The target is glutaredoxin: MKAVVYSRDNCQWCDRVRQLFKSVDIKYIEYKYGVDYTKQEFQQEFGCDATFPQIQIDNKHIGGCKDTLHYLKTKNLI

The starting binder is a nanobody, numbered sequentially along its chain: QVQLVESGGGLVQAEGSLRLSCLVSGDIDDIAMLGWYRQAPGKQREFVARITPTGRLIYADSVRGRFTISKDNSKKTLYLQMGSLQPEDTAVYYCRLKYETSYWGQGTQVTVSS

A model of the two together, with the target as the first chain:
């Protein structure tokens, strides 16, 4: 299982996703706003109303933190 | 280790076309962010095109409809097909692979004359 996290600085939900993945030993790659992508790139990929974080697992867009929790419960990983 | 080598740059007339290639020495991971950036003299490096980890193609507004990004995993090569080239497209074009860290190529010069 491979995860990608689109994050930014000063983001509580990003912190919660990092803690979640560490607690269930899921490895992830993090793309950081302002370092790895711009606002325009984020909105083009996820929509103009998208919020942080955005999570992808196994090449599928899962959504935010709550969507990731639901997904992992569905897979019996939490 | 990953190394990136760009090629295909050169001098071209306005409205012309070029195809840039980026050879990756290593595996192109499907979760890696692959893209093209460019830097004109005295300007900051800017985004041109990207293939997202989910396989979506993202373009800067200035190149949408004129440039096409693609990859060939069997050849370990990222491509940028550039059409309808204009003098403002003159820049050094860089290939980027982002995984845990960013890997950049040396750049290839594209010069568009009027």

All structures and outcomes here are computed predictions, not measurements.

## Trial 1

Changing the binder's R to W at position 50 and Y to K at position 59 likely makes it far looser than the starting template. In the template, CDR2 residue R50 forms salt bridges with target E41 and E45, and Y59 hydrogen-bonds through its backbone to target Q44. The variant cannot be placed reliably, plausibly because tryptophan offers those glutamates no positive charge.

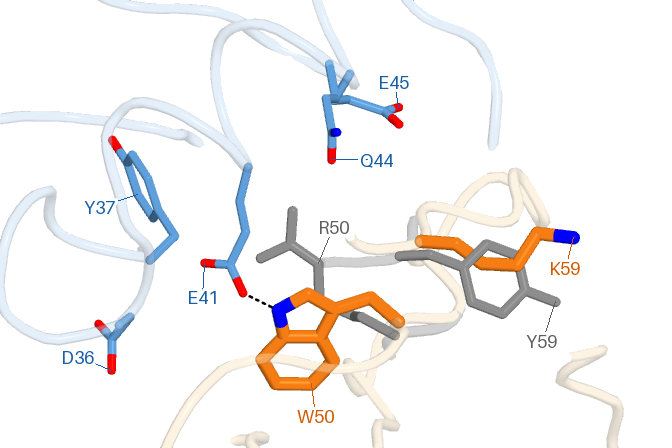
R to W at position 50 and Y to K at position 59 near target E41, Q44 and E45, with old side chains gray, new ones orange and target residues blue. Dashes in these pictures mark polar contacts in a single prediction; the discussion ignores those that don't recur across predictions.

## Trial 2

The interface with P to H at position 53 and K to R at position 98 is likely far worse than the template's. P53 rests against target V4 and Y31, and K98, in CDR3, against target Y31 and D36. Both replacements are bulkier and may crowd these sites, but no dependable complex emerges to confirm it.

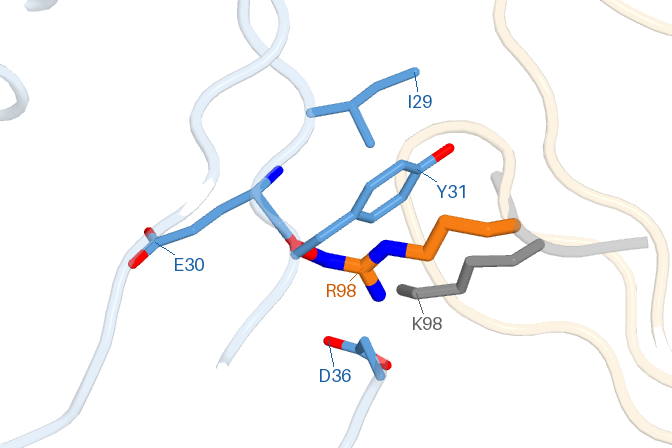
K to R at position 98, near target Y31 and D36.

## Trial 3

With D to S at position 30 and P to A at position 53, the binder is expected to bind more tightly. Position 30 loses its hydrogen bond to target N59, and A53 only grazes the target. Elsewhere, however, binder Y37, R56 and D61 gain hydrogen bonds to target E41, Q44 and Q40, respectively, suggesting that the binder settles differently. This design becomes the template.

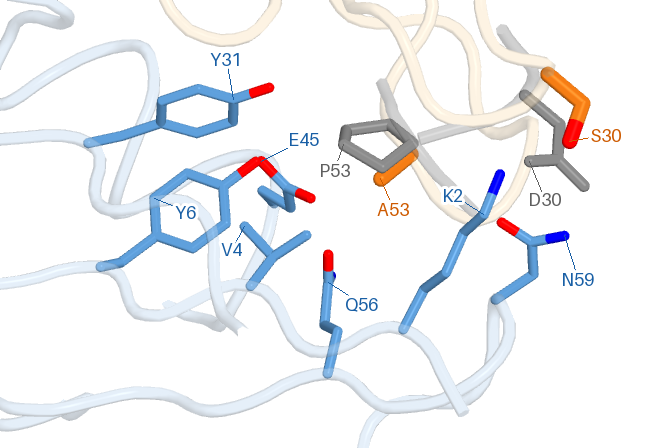
P to A at position 53 and D to S at position 30, near target V4, Y31 and N59.

## Trial 4

D to E at position 29 with I to R at position 58 is a probable large impairment. D29 pairs with target K2, and I58 lies against target E41 and Q44. The variant's placement is uncertain; arginine may fit poorly where a compact hydrophobic side chain sits, despite the acids nearby.

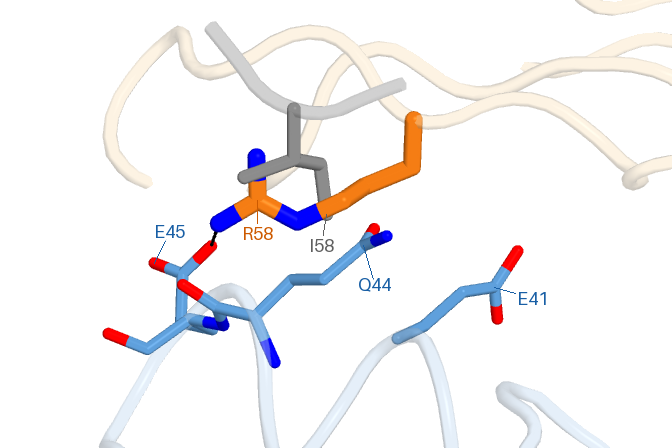
I to R at position 58, near target E41, Q44 and E45.

## Trial 5

With D to E at position 29 and T to V at position 52, the binder's predicted hold loosens. E29 keeps the salt bridge to target K2, and V52 still meets target E45. Yet binder Y37, D61 and R96 each lose a hydrogen bond, so even conservative changes may disturb distant contacts.

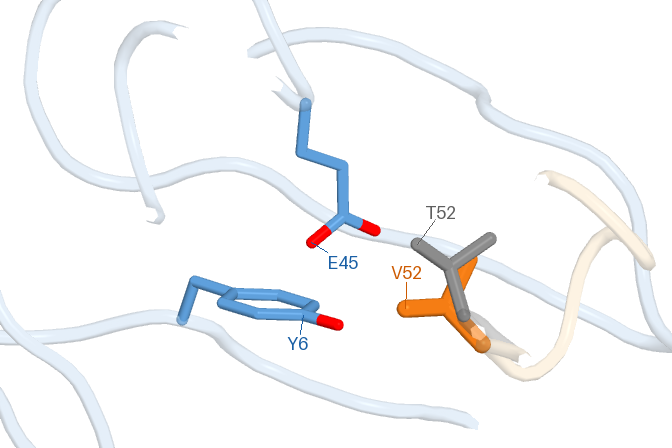
T to V at position 52, near target Y6 and E45.

## Trial 6

M to A at position 33 with Y to F at position 59 likely makes a looser binder than the template. M33, in CDR1, leans on target Y31, which alanine scarcely reaches. F59 gains a backbone hydrogen bond to target Q44, while binder D61 loses one to target Q40. The reduced packing is a plausible cause.

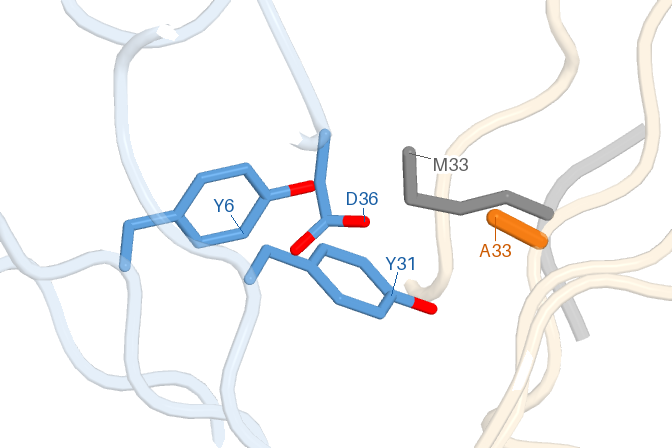
M to A at position 33, near target Y6 and Y31.

## Trial 7

With M to V at position 33, T to S at position 54 and Y to S at position 59, the binder is expected to bind far less tightly. All three side chains shrink, possibly sacrificing the packing of M33 on target Y31 and T54 on target K60. No trustworthy binding arrangement remains to inspect.

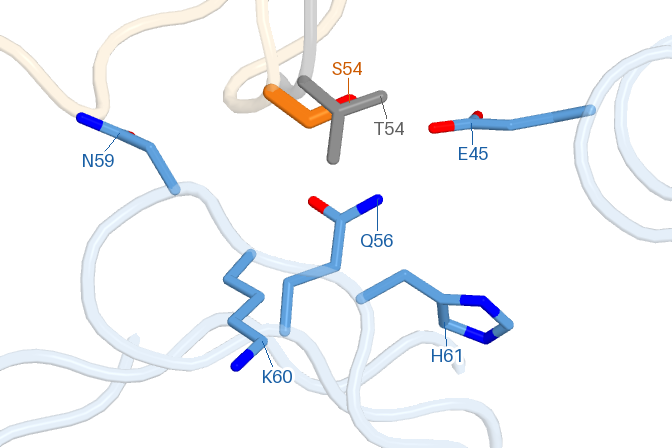
T to S at position 54, near target N59 and K60.

## Trial 8

Combining I to F at position 31, M to H at position 33 and K to P at position 98 is a probable severe impairment. I31 nestles against target K2, V4 and I29, while M33 and K98 share target Y31. The variant finds no convincing fit. Proline cannot keep K98's salt bridge to target D36, though any of the three changes could be responsible.

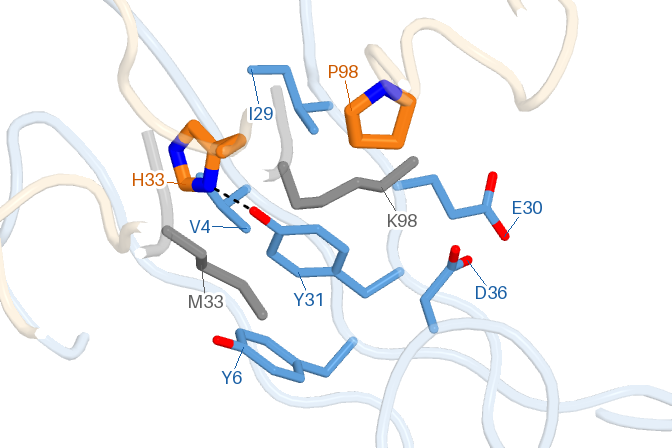
M to H at position 33 and K to P at position 98, near target Y31 and D36.

## Trial 9

With M to R at position 33, R to H at position 56 and I to M at position 58, the modelled hold loosens sharply. These changes put at risk the packing of M33 and I58, and R56's hydrogen bonds to the target backbone at Q44 and E45. The complex is too uncertain to separate their effects.

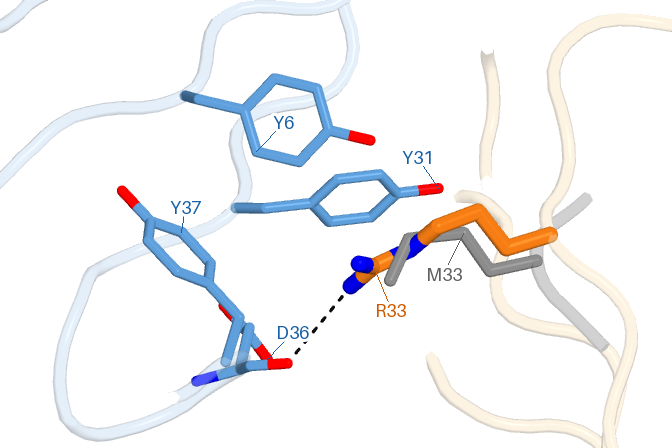
M to R at position 33, near target Y31 and D36.

## Trial 10

With A to S at position 53 and T to Y at position 54, the predicted hold is about unchanged. S53 hydrogen-bonds to target Q56 and N59. Y54 spreads beyond target K60 onto Q56, N59 and H61, and bonds to target E45. Binder R56 and D61 each lose a hydrogen bond, perhaps cancelling these gains. The template stays.

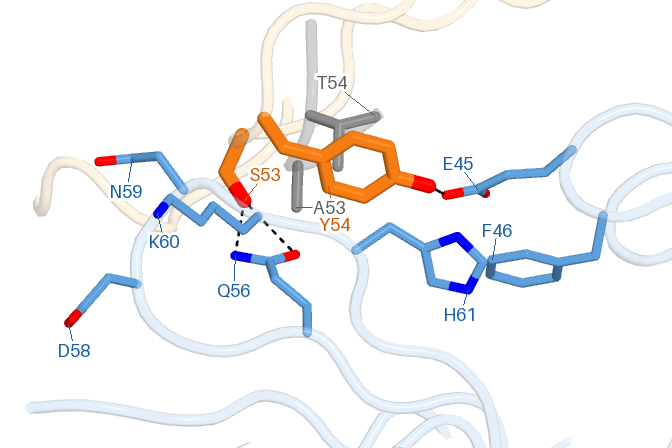
T to Y at position 54 and A to S at position 53, near target E45, Q56 and N59.

## Trial 11

M to F at position 33 with S to D at position 102 likely makes a tighter binder than the template. F33 keeps the contact with target Y31, where one aromatic ring may suit another. Position 102, previously without a lasting contact, now puts an acid near target D36, which would ordinarily repel.

The backbone hydrogen bond to target Y31 passes from binder K98 to Y99, while I31 leaves target I29 and R96 loses its salt bridge to target D36. Neither change is tested alone, and both enter the template.

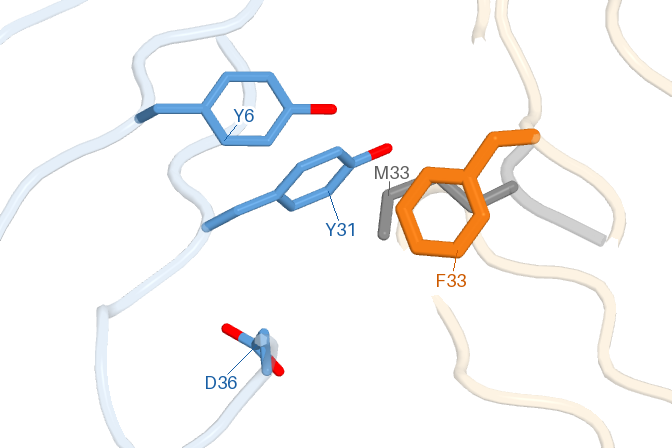
M to F at position 33, near target Y6, Y31 and D36.

## Trial 12

The interface with I to G at position 31, L to I at position 34 and Y to L at position 59 is likely far better than the template's. The contacts do not explain why. Glycine gives up packing against target K2, position 34 still has no stable target contact, and position 59 still only brushes target Q40 and Q44. Binder A53 even loses a backbone hydrogen bond to target N59. Glycine might let CDR1 relax, but that is conjecture. All three changes carry forward.

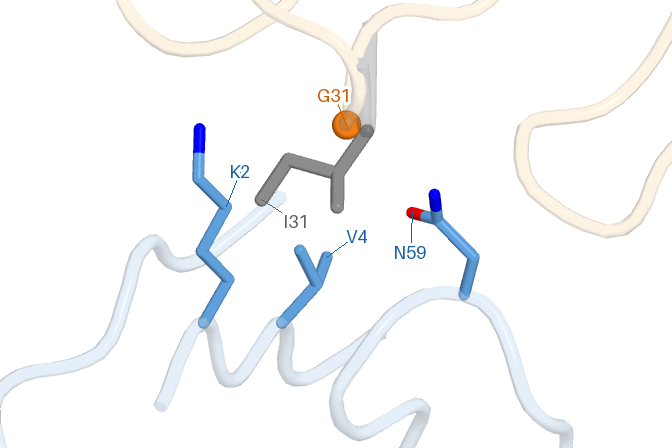
I to G at position 31, near target K2, V4 and N59.

## Trial 13

With R to V at position 50 and K to I at position 98, the binder is expected to bind much less tightly. Hydrophobic side chains cannot reproduce R50's salt bridges to target E41 and E45, or K98's to target D36. Removing two positive charges opposite this acidic surface may explain why no clear binding mode survives.

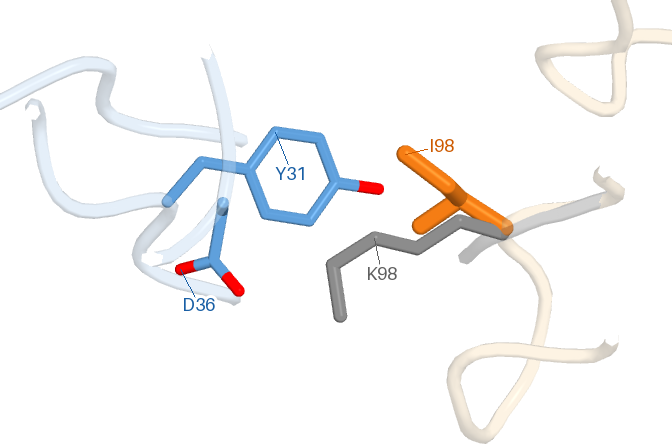
K to I at position 98, overlaid on the template's pose near target Y31 and D36.

## Trial 14

D to H at position 29 with R to L at position 50 is a probable major impairment. Target K2 loses its acidic partner, and target E41 and E45 lose the arginine they share. Leucine could supply packing but no charge pairing, which may be why the variant's position is unresolved.

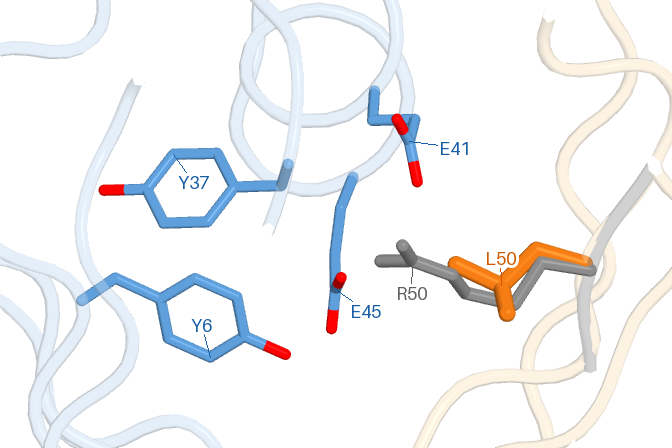
R to L at position 50, overlaid on the template's pose near target E41 and E45.

## Trial 15

With R to K at position 50 and Y to W at position 99, the computed hold loosens greatly. Lysine keeps the charge but lacks arginine's broad guanidinium group, which can span two glutamates. Tryptophan may also upset position 99's contacts with target I29 and Y31. Without a reliable complex, both explanations stay open.

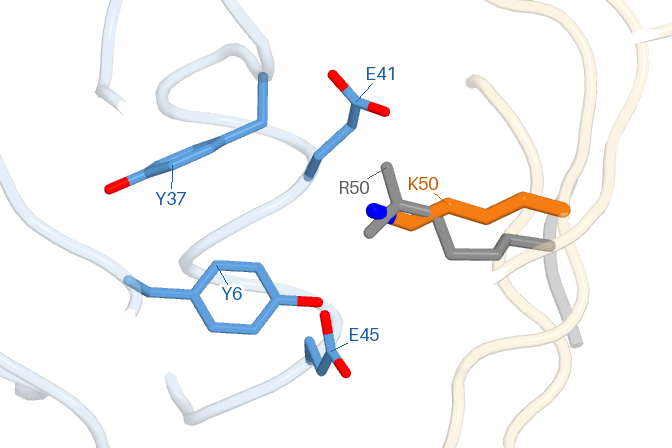
R to K at position 50, near target E41 and E45.

## Trial 16

I to N at position 58 with R to K at position 96 likely makes a far looser binder. I58 lies along target Q44 and E45, while R96 reaches both the backbone of target D36 and the charge of target E41. Asparagine may pack less well and lysine may not serve both partners, though the variant's geometry is uncertain.

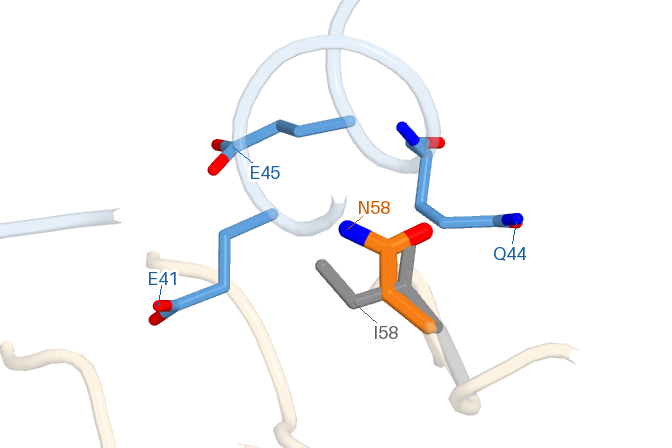
I to N at position 58, overlaid on the template's pose near target Q44 and E45.

## Trial 17

The interface with S to G at position 30 and R to P at position 96 is likely much worse than the template's. S30 bonds to target N59 through its backbone, as glycine could in principle. Proline cannot replace R96's links to target D36 and E41 and may distort CDR3, making it the likelier cause, although no credible complex shows this.

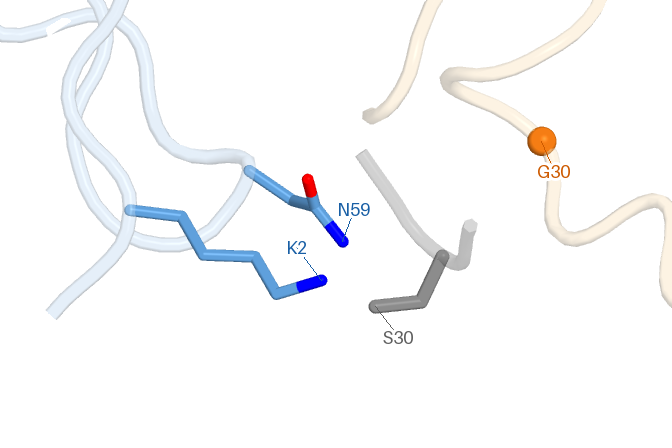
S to G at position 30, overlaid on the template's pose near target K2 and N59.

## Trial 18

With S to E at position 30, G to N at position 31 and A to G at position 53, the binder is expected to bind about as tightly. E30 retains the backbone bond to target N59. Positions 31 and 53 go from glancing contacts to hydrogen bonds with that residue, and N31 also bonds to target Q56. Such bonds may merely replace those made with water. The template is retained.

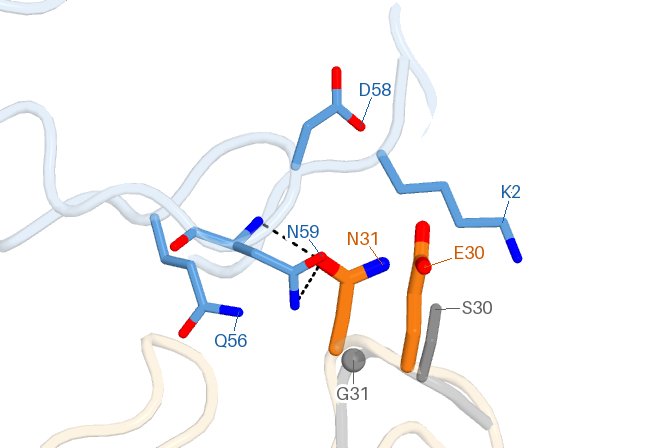
G to N at position 31 and S to E at position 30, near target Q56 and N59.

## Trial 19

Combining G to Y at position 31, I to V at position 58 and Y to A at position 99 is a probable large impairment. Tyrosine adds bulk near target K2 and N59, while the other changes trim side chains that rest on target Q44, E45 and I29. Crowding or lost packing could each account for the lack of a well-defined complex.

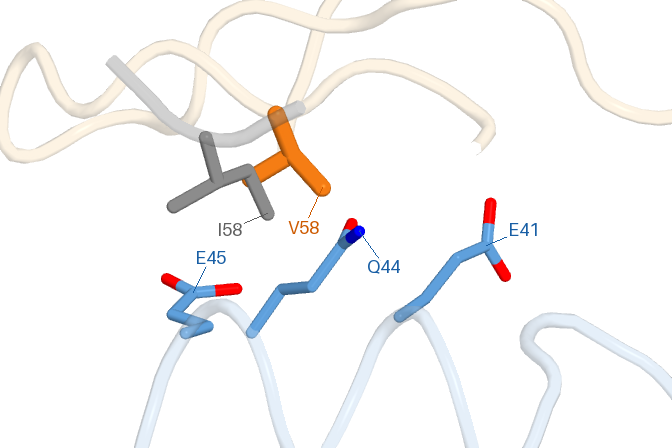
I to V at position 58, near target Q44 and E45.

## What the predictions favor

The best design comes from trial 12: QVQLVESGGGLVQAEGSLRLSCLVSGDIDSGAFIGWYRQAPGKQREFVARITATGRLILADSVRGRFTISKDNSKKTLYLQMGSLQPEDTAVYYCRLKYETDYWGQGTQVTVSS

It carries S30, G31, F33, I34, A53, L59 and D102, and is predicted to bind far better than the starting nanobody.

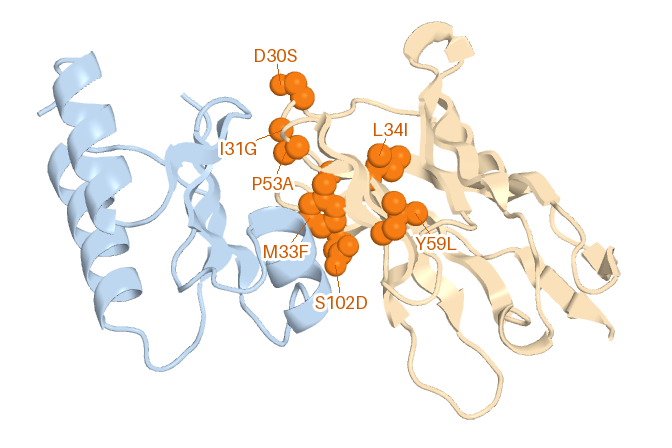
The final complex, with the target pale blue, the binder pale orange and side chains that differ from the start as orange spheres.

The predictions favor positive side chains facing the target's acids: R50 for target E41 and E45, R96 for target E41 and the D36 backbone, and K98 for target D36. Binder D29 supplies the opposite charge to target K2. Around these pairs, they favor aromatic F33 and Y99 against target Y31 and I29, hydrophobic I58 along target Q44 and E45, and T52 beside target E45. Framework Y37, F47, D61 and R64 add contacts along the target helix bearing Q40, E41 and Q44.

Small side chains appear to suit binder positions 31 and 53, where extra hydrogen bonds to target Q56 and N59 bring no clear predicted gain. The predictions argue against rings at those two positions, against shrinking position 33, and against replacing R50, I58, R96, K98 or Y99, even conservatively. Because every trial combines changes, each of these preferences remains an inference.